Biochemist: The target is a DUF4168 domain-containing protein from Salinisphaera: MALAAIAFSATTANAQGAAAGGADQQEAQQLMQQYRQKASRLQQIHKETIEANPELATQQEEFEKKVRQAVEDEGYDVEQGQQRVQELAQKMQSGDLDQSERKAVMQDFQAERQEMTQARNKVMQKPEIQSAGQQLQEDTLAAMKKQNSNTQDLLDEMDSLRSELQSKMPQSGQAPAPGQSPGSG

The starting design is a 70-residue minibinder: NNKKYISYGFFFMFAPPTHRELELSLGKVEALLKGVTDPEEIKEIAIDLVYKEAIKKEKEAEEELEEEEE

In silico complex, binder last:
Amino acid sequence: MALAAIAFSATTANAQGAAAGGADQQEAQQLMQQYRQKASRLQQIHKETIEANPELATQQEEFEKKVRQAVEDEGYDVEQGQQRVQELAQKMQSGDLDQSERKAVMQDFQAERQEMTQARNKVMQKPEIQSAGQQLQEDTLAAMKKQNSNTQDLLDEMDSLRSELQSKMPQSGQAPAPGQSPGSG
Amino acid sequence: NNKKYISYGFFFMFAPPTHRELELSLGKVEALLKGVTDPEEIKEIAIDLVYKEAIKKEKEAEEELEEEEE
């Protein structure tokens, strides 16, 4: 399962504040930076792979259509959802919101995320989606390995980093201990 | 009849474009709610949020598969 999330994160933004906390937080930030760096390399390989393999690009597009149709069959209007989130971002960027308006935006954001997540979870359980998605995953990984011989090493390294990150990150569904804060953002 | 799972990171990669952009846009709104104003920083934080969630979800999914196989 070394298929890492394709992430474009830069740790520079997360490290601009003074690092608070103990060694575990610093280790997790360093591991995340390494993970993001390797994920970025893997994403570049993926981009090159798709550009070199039109049939894989088509397979990816067909999977996207299948997922979109399934999500809409579950009652979630993807286009309308995107528009609502864009409106929330616009309100926040205009900068003239008072505290009550900011709270309303937070509530709308949470509601939209909840609706999207529920629809996605139902869709991902459908056998036809799982089958098509797994085939696309297998075909994409095979093509990436042919495209760049470093692909397997990157996948292995990311799997190791993911495991270390998971051991250092809170993973419970329970709230953190009282008095702890997630640090300044 | 084993169910295969799709990596949450792989799903992010291959979700419909508007779904992927919706996830990132939700992250951008979250960064704005925290008071971040630099556009580059907002984008990086949004990506980071989606990524951390994917790491957690992949562990949960792998543990479920291992339990079914055992």
């Amino acid at each position: 399962m070394a298929l890492a999330a394709i992430a474009f994160s830069a740790t520079t933004a997360n490290a601009q504040g003074a690092a608070a906390g103990g060694a575990d937080q610093q280790e997790a930030q360093q591991l995340m930076q390494q993970y993001r760096q390797k994920a970025s390399r893997l994403q570049q390989i993926h981009k090159e792979t798709i550009e070199a393999n039109p049939e894989l690009a088509t397979q990816q597009e067909e999977f996207e259509k299948k997922v979109r149709q399934a999500v809409e069959d579950e009652g979630y209007d993807v286009e309308q959802g995107q528009q609502r989130v864009q409106e929330l971002a616009q309100k926040m960027q205009s900068g003239d919101l008072d505290q009550s308006e900011r709270k309303a935006v937070m509530q709308d954001f949470q509601a939209e995320r909840q609706e999207m997540t529920q629809a996605r979870n139902k869709v991902m359980q459908k056998p036809e989606i799982q089958s098509a998605g797994q085939q696309l995953q297998e075909d994409t990984l095979a093509a990436m390995k042919k495209q760049n011989s470093n692909t397997q090493d990157l996948l292995d390294e990311m799997d190791s980093l993911r495991s270390e990150l998971q051991s250092k990150m809170p993973q419970s569904g329970q709230a953190p201990a009282p008095g702890q804060s997630p640090g300044s953002g | 009849n084993n169910k295969k799972y799709i990596s949450y990171g792989f799903f992010f990669m291959f979700a419909p474009p508007t779904h992927r952009e919706l996830e990132l846009s939700l992250g951008k709104v979250e960064a704005l709610l925290k008071g971040v104003t630099d556009p580059e920083e907002i984008k990086e934080i949004a990506i980071d949020l989606v990524y951390k969630e994917a790491i957690k979800k992949e562990k949960e999914a792998e543990e479920e598969l291992e339990e079914e196989e055992e």

How does it sit?

Structural biologist: The binder's opening loop and first helix lie against target F63, M124 and Q137. Its second helix runs along target V85, F109 and M116, and its third meets Y35, R36 and Q166. All structures and effects here are computed, with no experimental confirmation.

Biochemist: Binder I6 touches target F63, M124 and G133, while E30 rests on F109 and pairs with R113. Is I6→M/E30→K bad news for binding?

Structural biologist: Yes, very bad in the prediction, with no reliable pose. Lysine beside target R113 may turn attraction into repulsion, though either change could contribute.

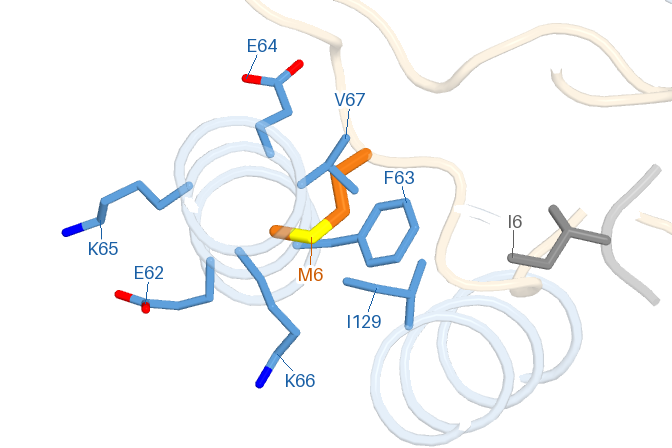
I6→M overlaid on the earlier pose near target F63 and I129, with the old side chain gray, the new orange and target residues blue. Only one of the repeated predictions is pictured each time, with dashes for its possible hydrogen bonds; the text counts only contacts that most of the models share.

Biochemist: Binder F11 lies against target R120 and M124; I47 has no steady partner. How does binding shift with F11→M/I47→H?

Structural biologist: It is predicted to stay about level. The pose moves, M11 meets target F63 and M124, and H47 grazes R36. Flexible, nonpolar methionine seems an adequate substitute for the ring.

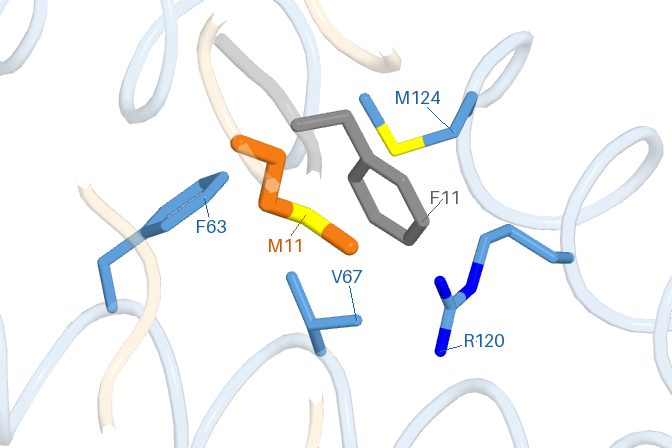
F11→M with target F63, V67, R120 and M124.

Biochemist: Binder L22 nestles among target Y76, Q82, V85 and M116, and Y51 leans on Y35. Assume L22→T/Y51→T. Is binding predicted to drop?

Structural biologist: Yes, and the placement becomes uncertain. Threonine is smaller than either residue, so both patches probably lose nonpolar cover.

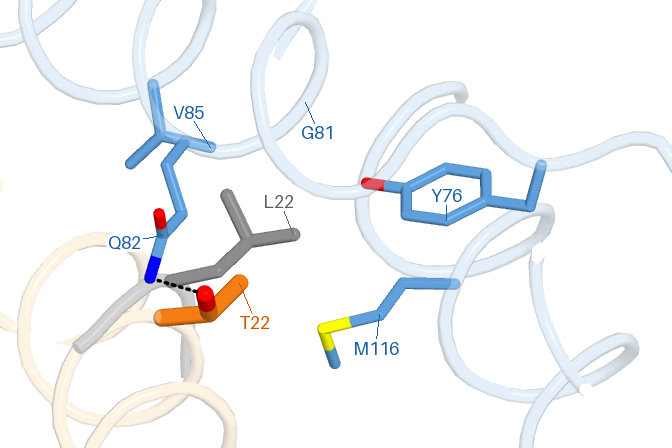
L22→T with target Y76, Q82, V85 and M116.

Biochemist: Binder K4 only brushes target Q130 and Q134. Is binding preserved, improved or reduced by K4→H/L22→N?

Structural biologist: Greatly reduced, the prediction says, without a dependable pose. I suspect position 22, where a polar amide would face largely hydrophobic surroundings.

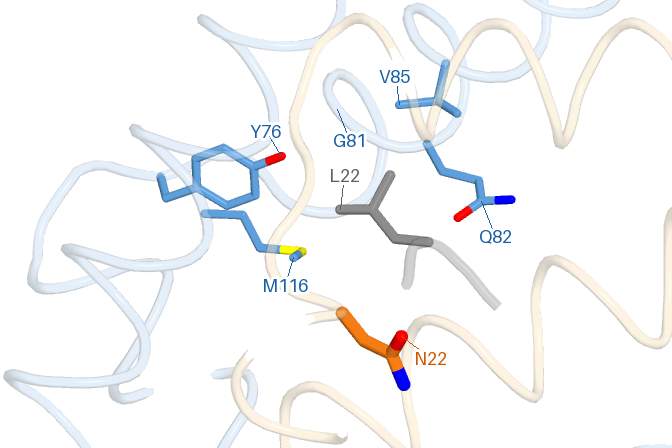
L22→N overlaid on the earlier pose near target Y76, V85 and M116.

Biochemist: Binder E41 has no steady contact, while E30 has its salt bridge to target R113. Is the interaction likely to be reinforced by E30→Q/E41→Q?

Structural biologist: No, it is predicted to weaken, and no clear pose emerges. Both mutants lacking E30's negative charge fare poorly, suggesting the bridge matters, though neither isolates it.

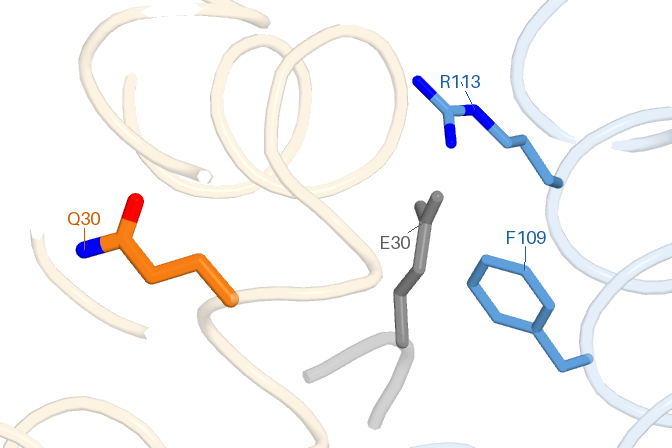
E30→Q overlaid on the earlier pose beside target F109 and R113.

Biochemist: Binder M13 lacks a steady partner; L26 touches target V85, F109, R113 and M116. Is M13→L/L26→F bad news?

Structural biologist: Neither good nor bad, as modelled. In a shifted pose, L13 reaches target A39, M158 and Q43, and F26 adds E112. Binder L22 loses V85 and M116, however, so gains and losses may cancel.

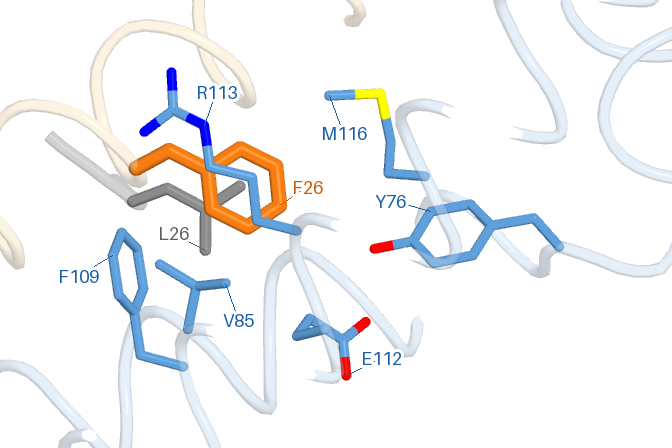
L26→F with target V85, F109, E112, R113 and M116.

Biochemist: Binder L32 contacts target A89, M92 and Q93, and Y51 still contacts Y35. Which way does L32→W/Y51→W move binding?

Structural biologist: Sharply downward in the prediction, leaving no trustworthy pose. Tryptophan may be too bulky at one or both sites.

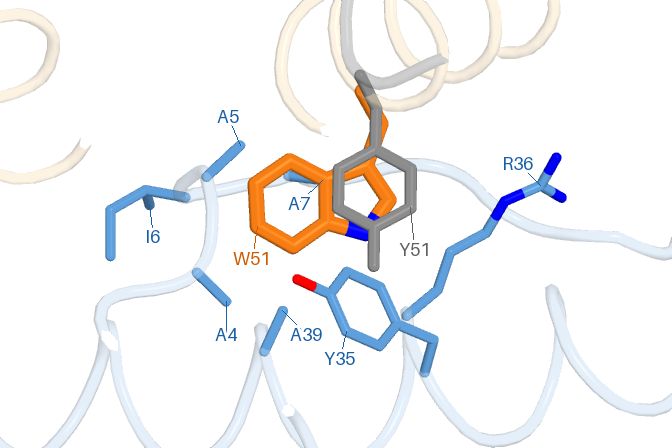
Y51→W overlaid on the earlier pose near target Y35, R36 and A39.

Biochemist: Binder E58 forms a salt bridge with target R162, and M13 remains unengaged. Suppose M13→L/E58→D. Does predicted binding fall?

Structural biologist: No, it rises, and this becomes the working design. The pose shifts: L13 meets target A39 and hydrogen-bonds to Q43 through its backbone, while the shorter D58 only skims R162 and Q166. Binder Y8 gains target M124, F14 gains Q43, and T18 bonds to E64. Better seating of the first helix may explain it, but L13 brought no net gain alongside F26, so it cannot take sole credit.

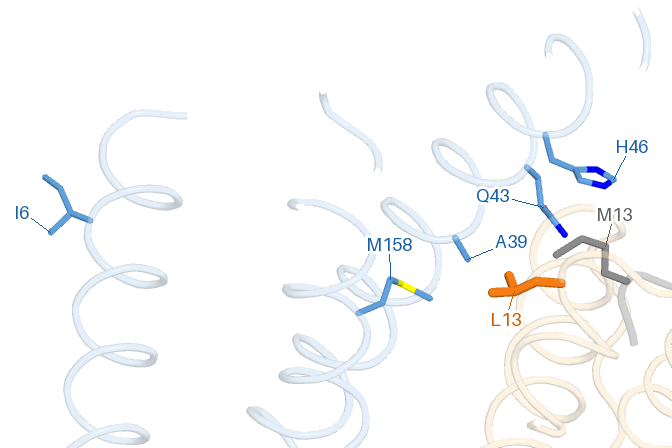
M13→L with target A39, Q43, H46 and M158.

Biochemist: Binder Y8 now hydrogen-bonds to target N121 and covers M124, and T18 bonds to E64. Does Y8→A/T18→S preserve, improve or reduce binding?

Structural biologist: It reduces predicted binding. S18 keeps the bond, but A8 has no steady contact, and binder F14 and E53 lose target Q43 and R120, respectively. The missing tyrosine is the likelier cause.

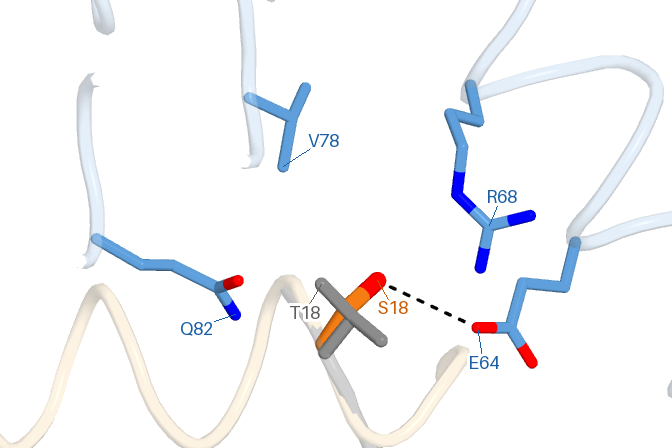
T18→S with target E64, R68, V78 and Q82.

Biochemist: Binder I6 now touches target M124 and G133, and S25 hardly reaches V85. Would I6→F/S25→T reinforce the interaction?

Structural biologist: Yes, it is predicted to, and both changes join the working design. F6 spreads across target F63, M124, Q130, G133 and Q137, with a backbone hydrogen bond to Q130. T25 settles against V85, and binder F10 gains L141. The larger ring and the added methyl could each fill spare space.

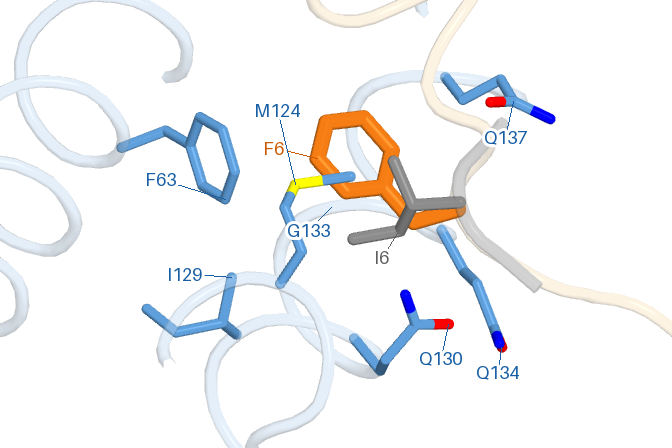
I6→F with target F63, M124, Q130, G133 and Q137.

Biochemist: Binder E23 touches target M116 and pairs with R120; K59 lies on Q166 and bonds to its backbone. Is E23→N/K59→R bad news?

Structural biologist: Yes, the predicted loss is large. R59 keeps lysine's contacts, whereas N23 loses M116 and makes only a hydrogen bond to R120. That points to the loss of glutamate's charge and reach.

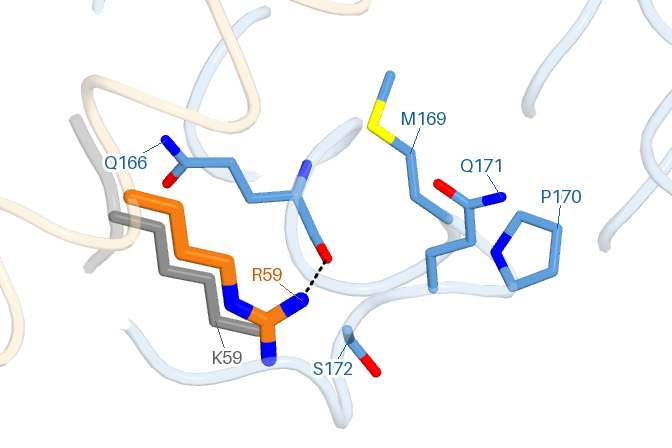
K59→R with target Q166 and M169.

Biochemist: Binder F10 rests on target Q137, T140 and L141, and L22 keeps its patch around Y76. How does binding shift with F10→W/L22→P?

Structural biologist: Steeply downward, as computed, with no credible pose. Proline probably disrupts the second helix while giving up leucine's packing, and tryptophan may crowd its site.

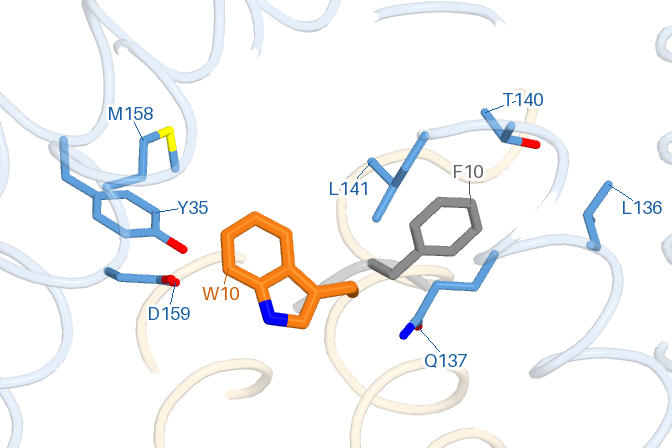
F10→W overlaid on the earlier pose near target Q137, T140 and L141.

Biochemist: Binder V29 contacts target L88, A89 and F109; L33 contacts M92, M106 and F109. Assume V29→A/L33→I. Is a drop predicted?

Structural biologist: Yes, a large one. I33 retains those partners, but A29 keeps only F109. Alanine likely leaves a hydrophobic gap, although isoleucine's different branching could also matter.

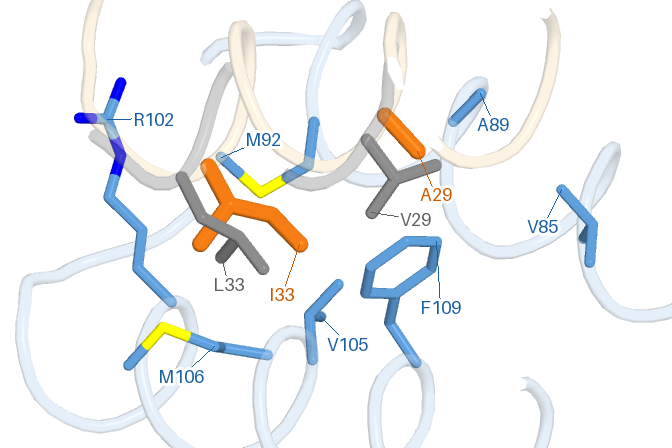
V29→A/L33→I with target A89, M92, M106 and F109.

Biochemist: Neither binder K34 nor A61 touches the target steadily. Is binding preserved, improved or reduced by K34→Q/A61→M?

Structural biologist: Improved in the prediction, so the working design takes both. Q34 just grazes the target's I6, M61 grazes Q130, and binder Y5 gains a backbone hydrogen bond to Q137. Such light contacts don't really explain the gain.

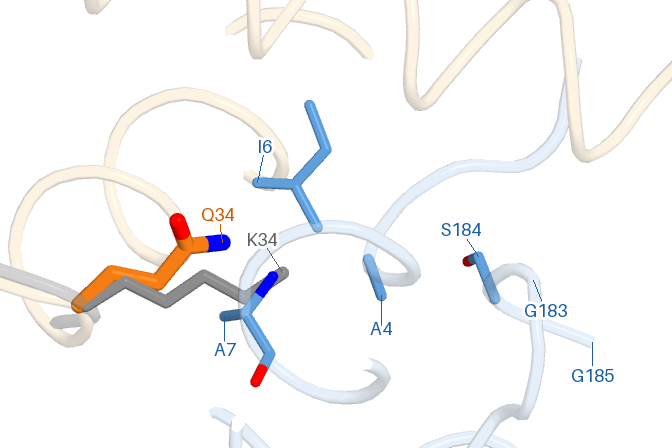
K34→Q with target A4, I6 and A7.

Biochemist: Binder Y8 still engages target N121 and M124, while G9 has no steady partner. Is Y8→A/G9→T likely to strengthen the interaction?

Structural biologist: No, it is predicted to undermine it severely. A8 scarcely reaches target M124, and T9 only brushes Y35 and R162. Both mutants lacking Y8 suffer, suggesting its ring and hydroxyl help; replacing tiny glycine may add strain.

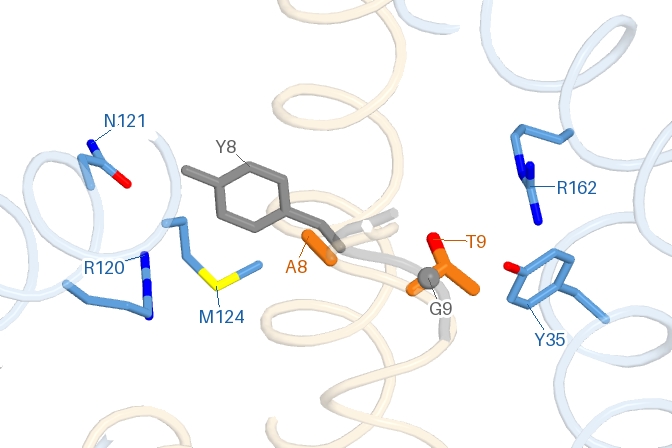
Y8→A/G9→T with target Y35, N121, M124 and R162.

Biochemist: Binder K52 lies against target M32, and E23 still meets M116 and R120. Is E23→M/K52→A bad news?

Structural biologist: Yes, predicted binding falls a long way. M23 keeps target M116 but loses the salt bridge, and A52 trades M32 for F8. As with asparagine, the missing charge at 23 is a plausible cause.

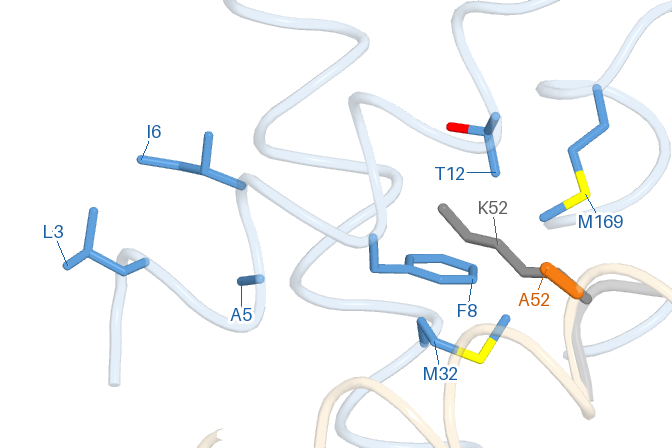
K52→A with target F8, M32 and M169.

Biochemist: Binder F6 spans target F63, M124, Q130, G133, Q134 and Q137, and I47 touches R36. Does binding shift with F6→M/I47→K?

Structural biologist: Not appreciably, in the prediction. M6 gives up target Q134 and Q137 but keeps the rest, and K47 still contacts R36. The ring seems dispensable here, which also casts suspicion on E30→K in the earlier methionine mutant.

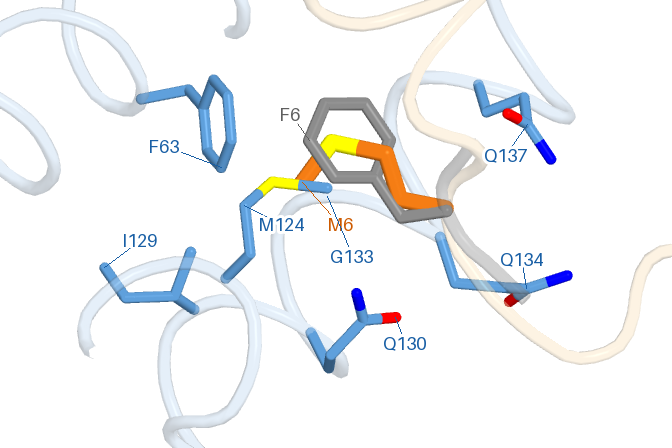
F6→M with target F63, M124, Q130 and G133.

Biochemist: Binder T18 now only skims target R68, V78 and Q82, and H19 rests on R120. Suppose T18→S/H19→F. Is binding expected to drop?

Structural biologist: No, it is expected to stay about level. S18 hydrogen-bonds to target E64, and F19 adds V71, V78 and M116, while binder E44 loses its salt bridge to R36. Extra contacts need not bring a net gain.

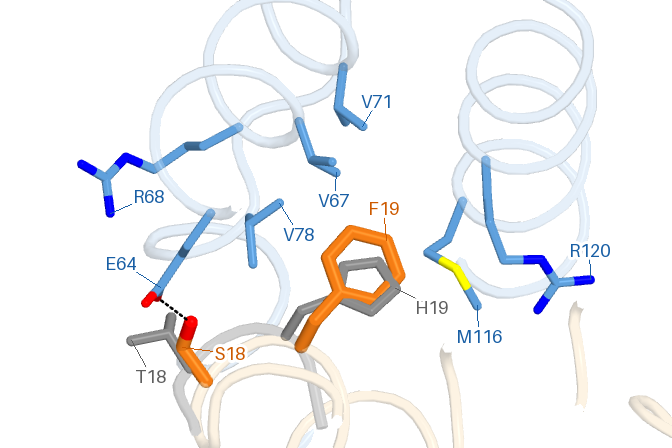
T18→S/H19→F with target E64, V71, V78, M116 and R120.

Biochemist: Which design comes out best overall?

Structural biologist: The one carrying I6→F/M13→L/S25→T/K34→Q/E58→D/A61→M. It has a confidently modelled interface and is predicted to bind far better than the start: NNKKYFSYGFFFLFAPPTHRELELTLGKVEALLQGVTDPEEIKEIAIDLVYKEAIKKDKEMEEELEEEEE

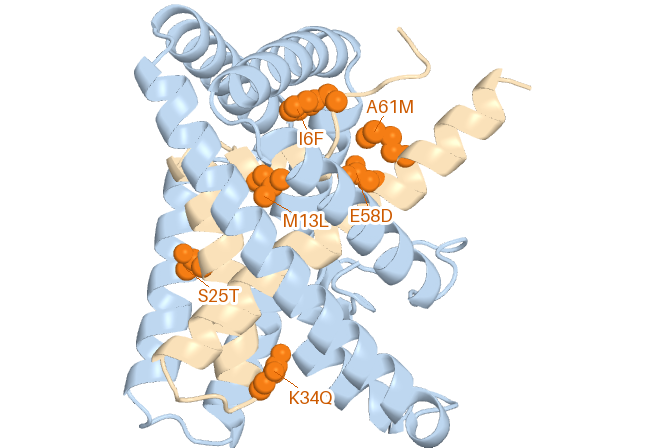
The final complex, with the target pale blue, the binder pale orange and side chains differing from the start as orange spheres.

Biochemist: What does this target want from a binder?

Structural biologist: The changes come in pairs, so single positions are inferences. The predictions favor a hydrophobic face on the binder's second helix, with L22, L26, V29, L32 and L33 covering the target from Y76 and V85 to M92 and F109. They also favor glutamates at binder 23 and 30, opposite target R120 and R113.

Near the binder's start, they favor phenylalanine or methionine at 6 and 11 against target M124, tyrosine at 8 for N121, and F10 against T140 and L141. The best design also has L13 by target A39, T25 on V85 and Y51 on Y35. Binder positions 18, 19 and 47 look more forgiving.

The predictions argue against removing either glutamate's charge, shrinking binder Y8 or V29, and putting a polar residue or proline at 22. Tryptophan at 10, 32 or 51 and threonine at 51 also appear only in mutants with weaker predicted binding.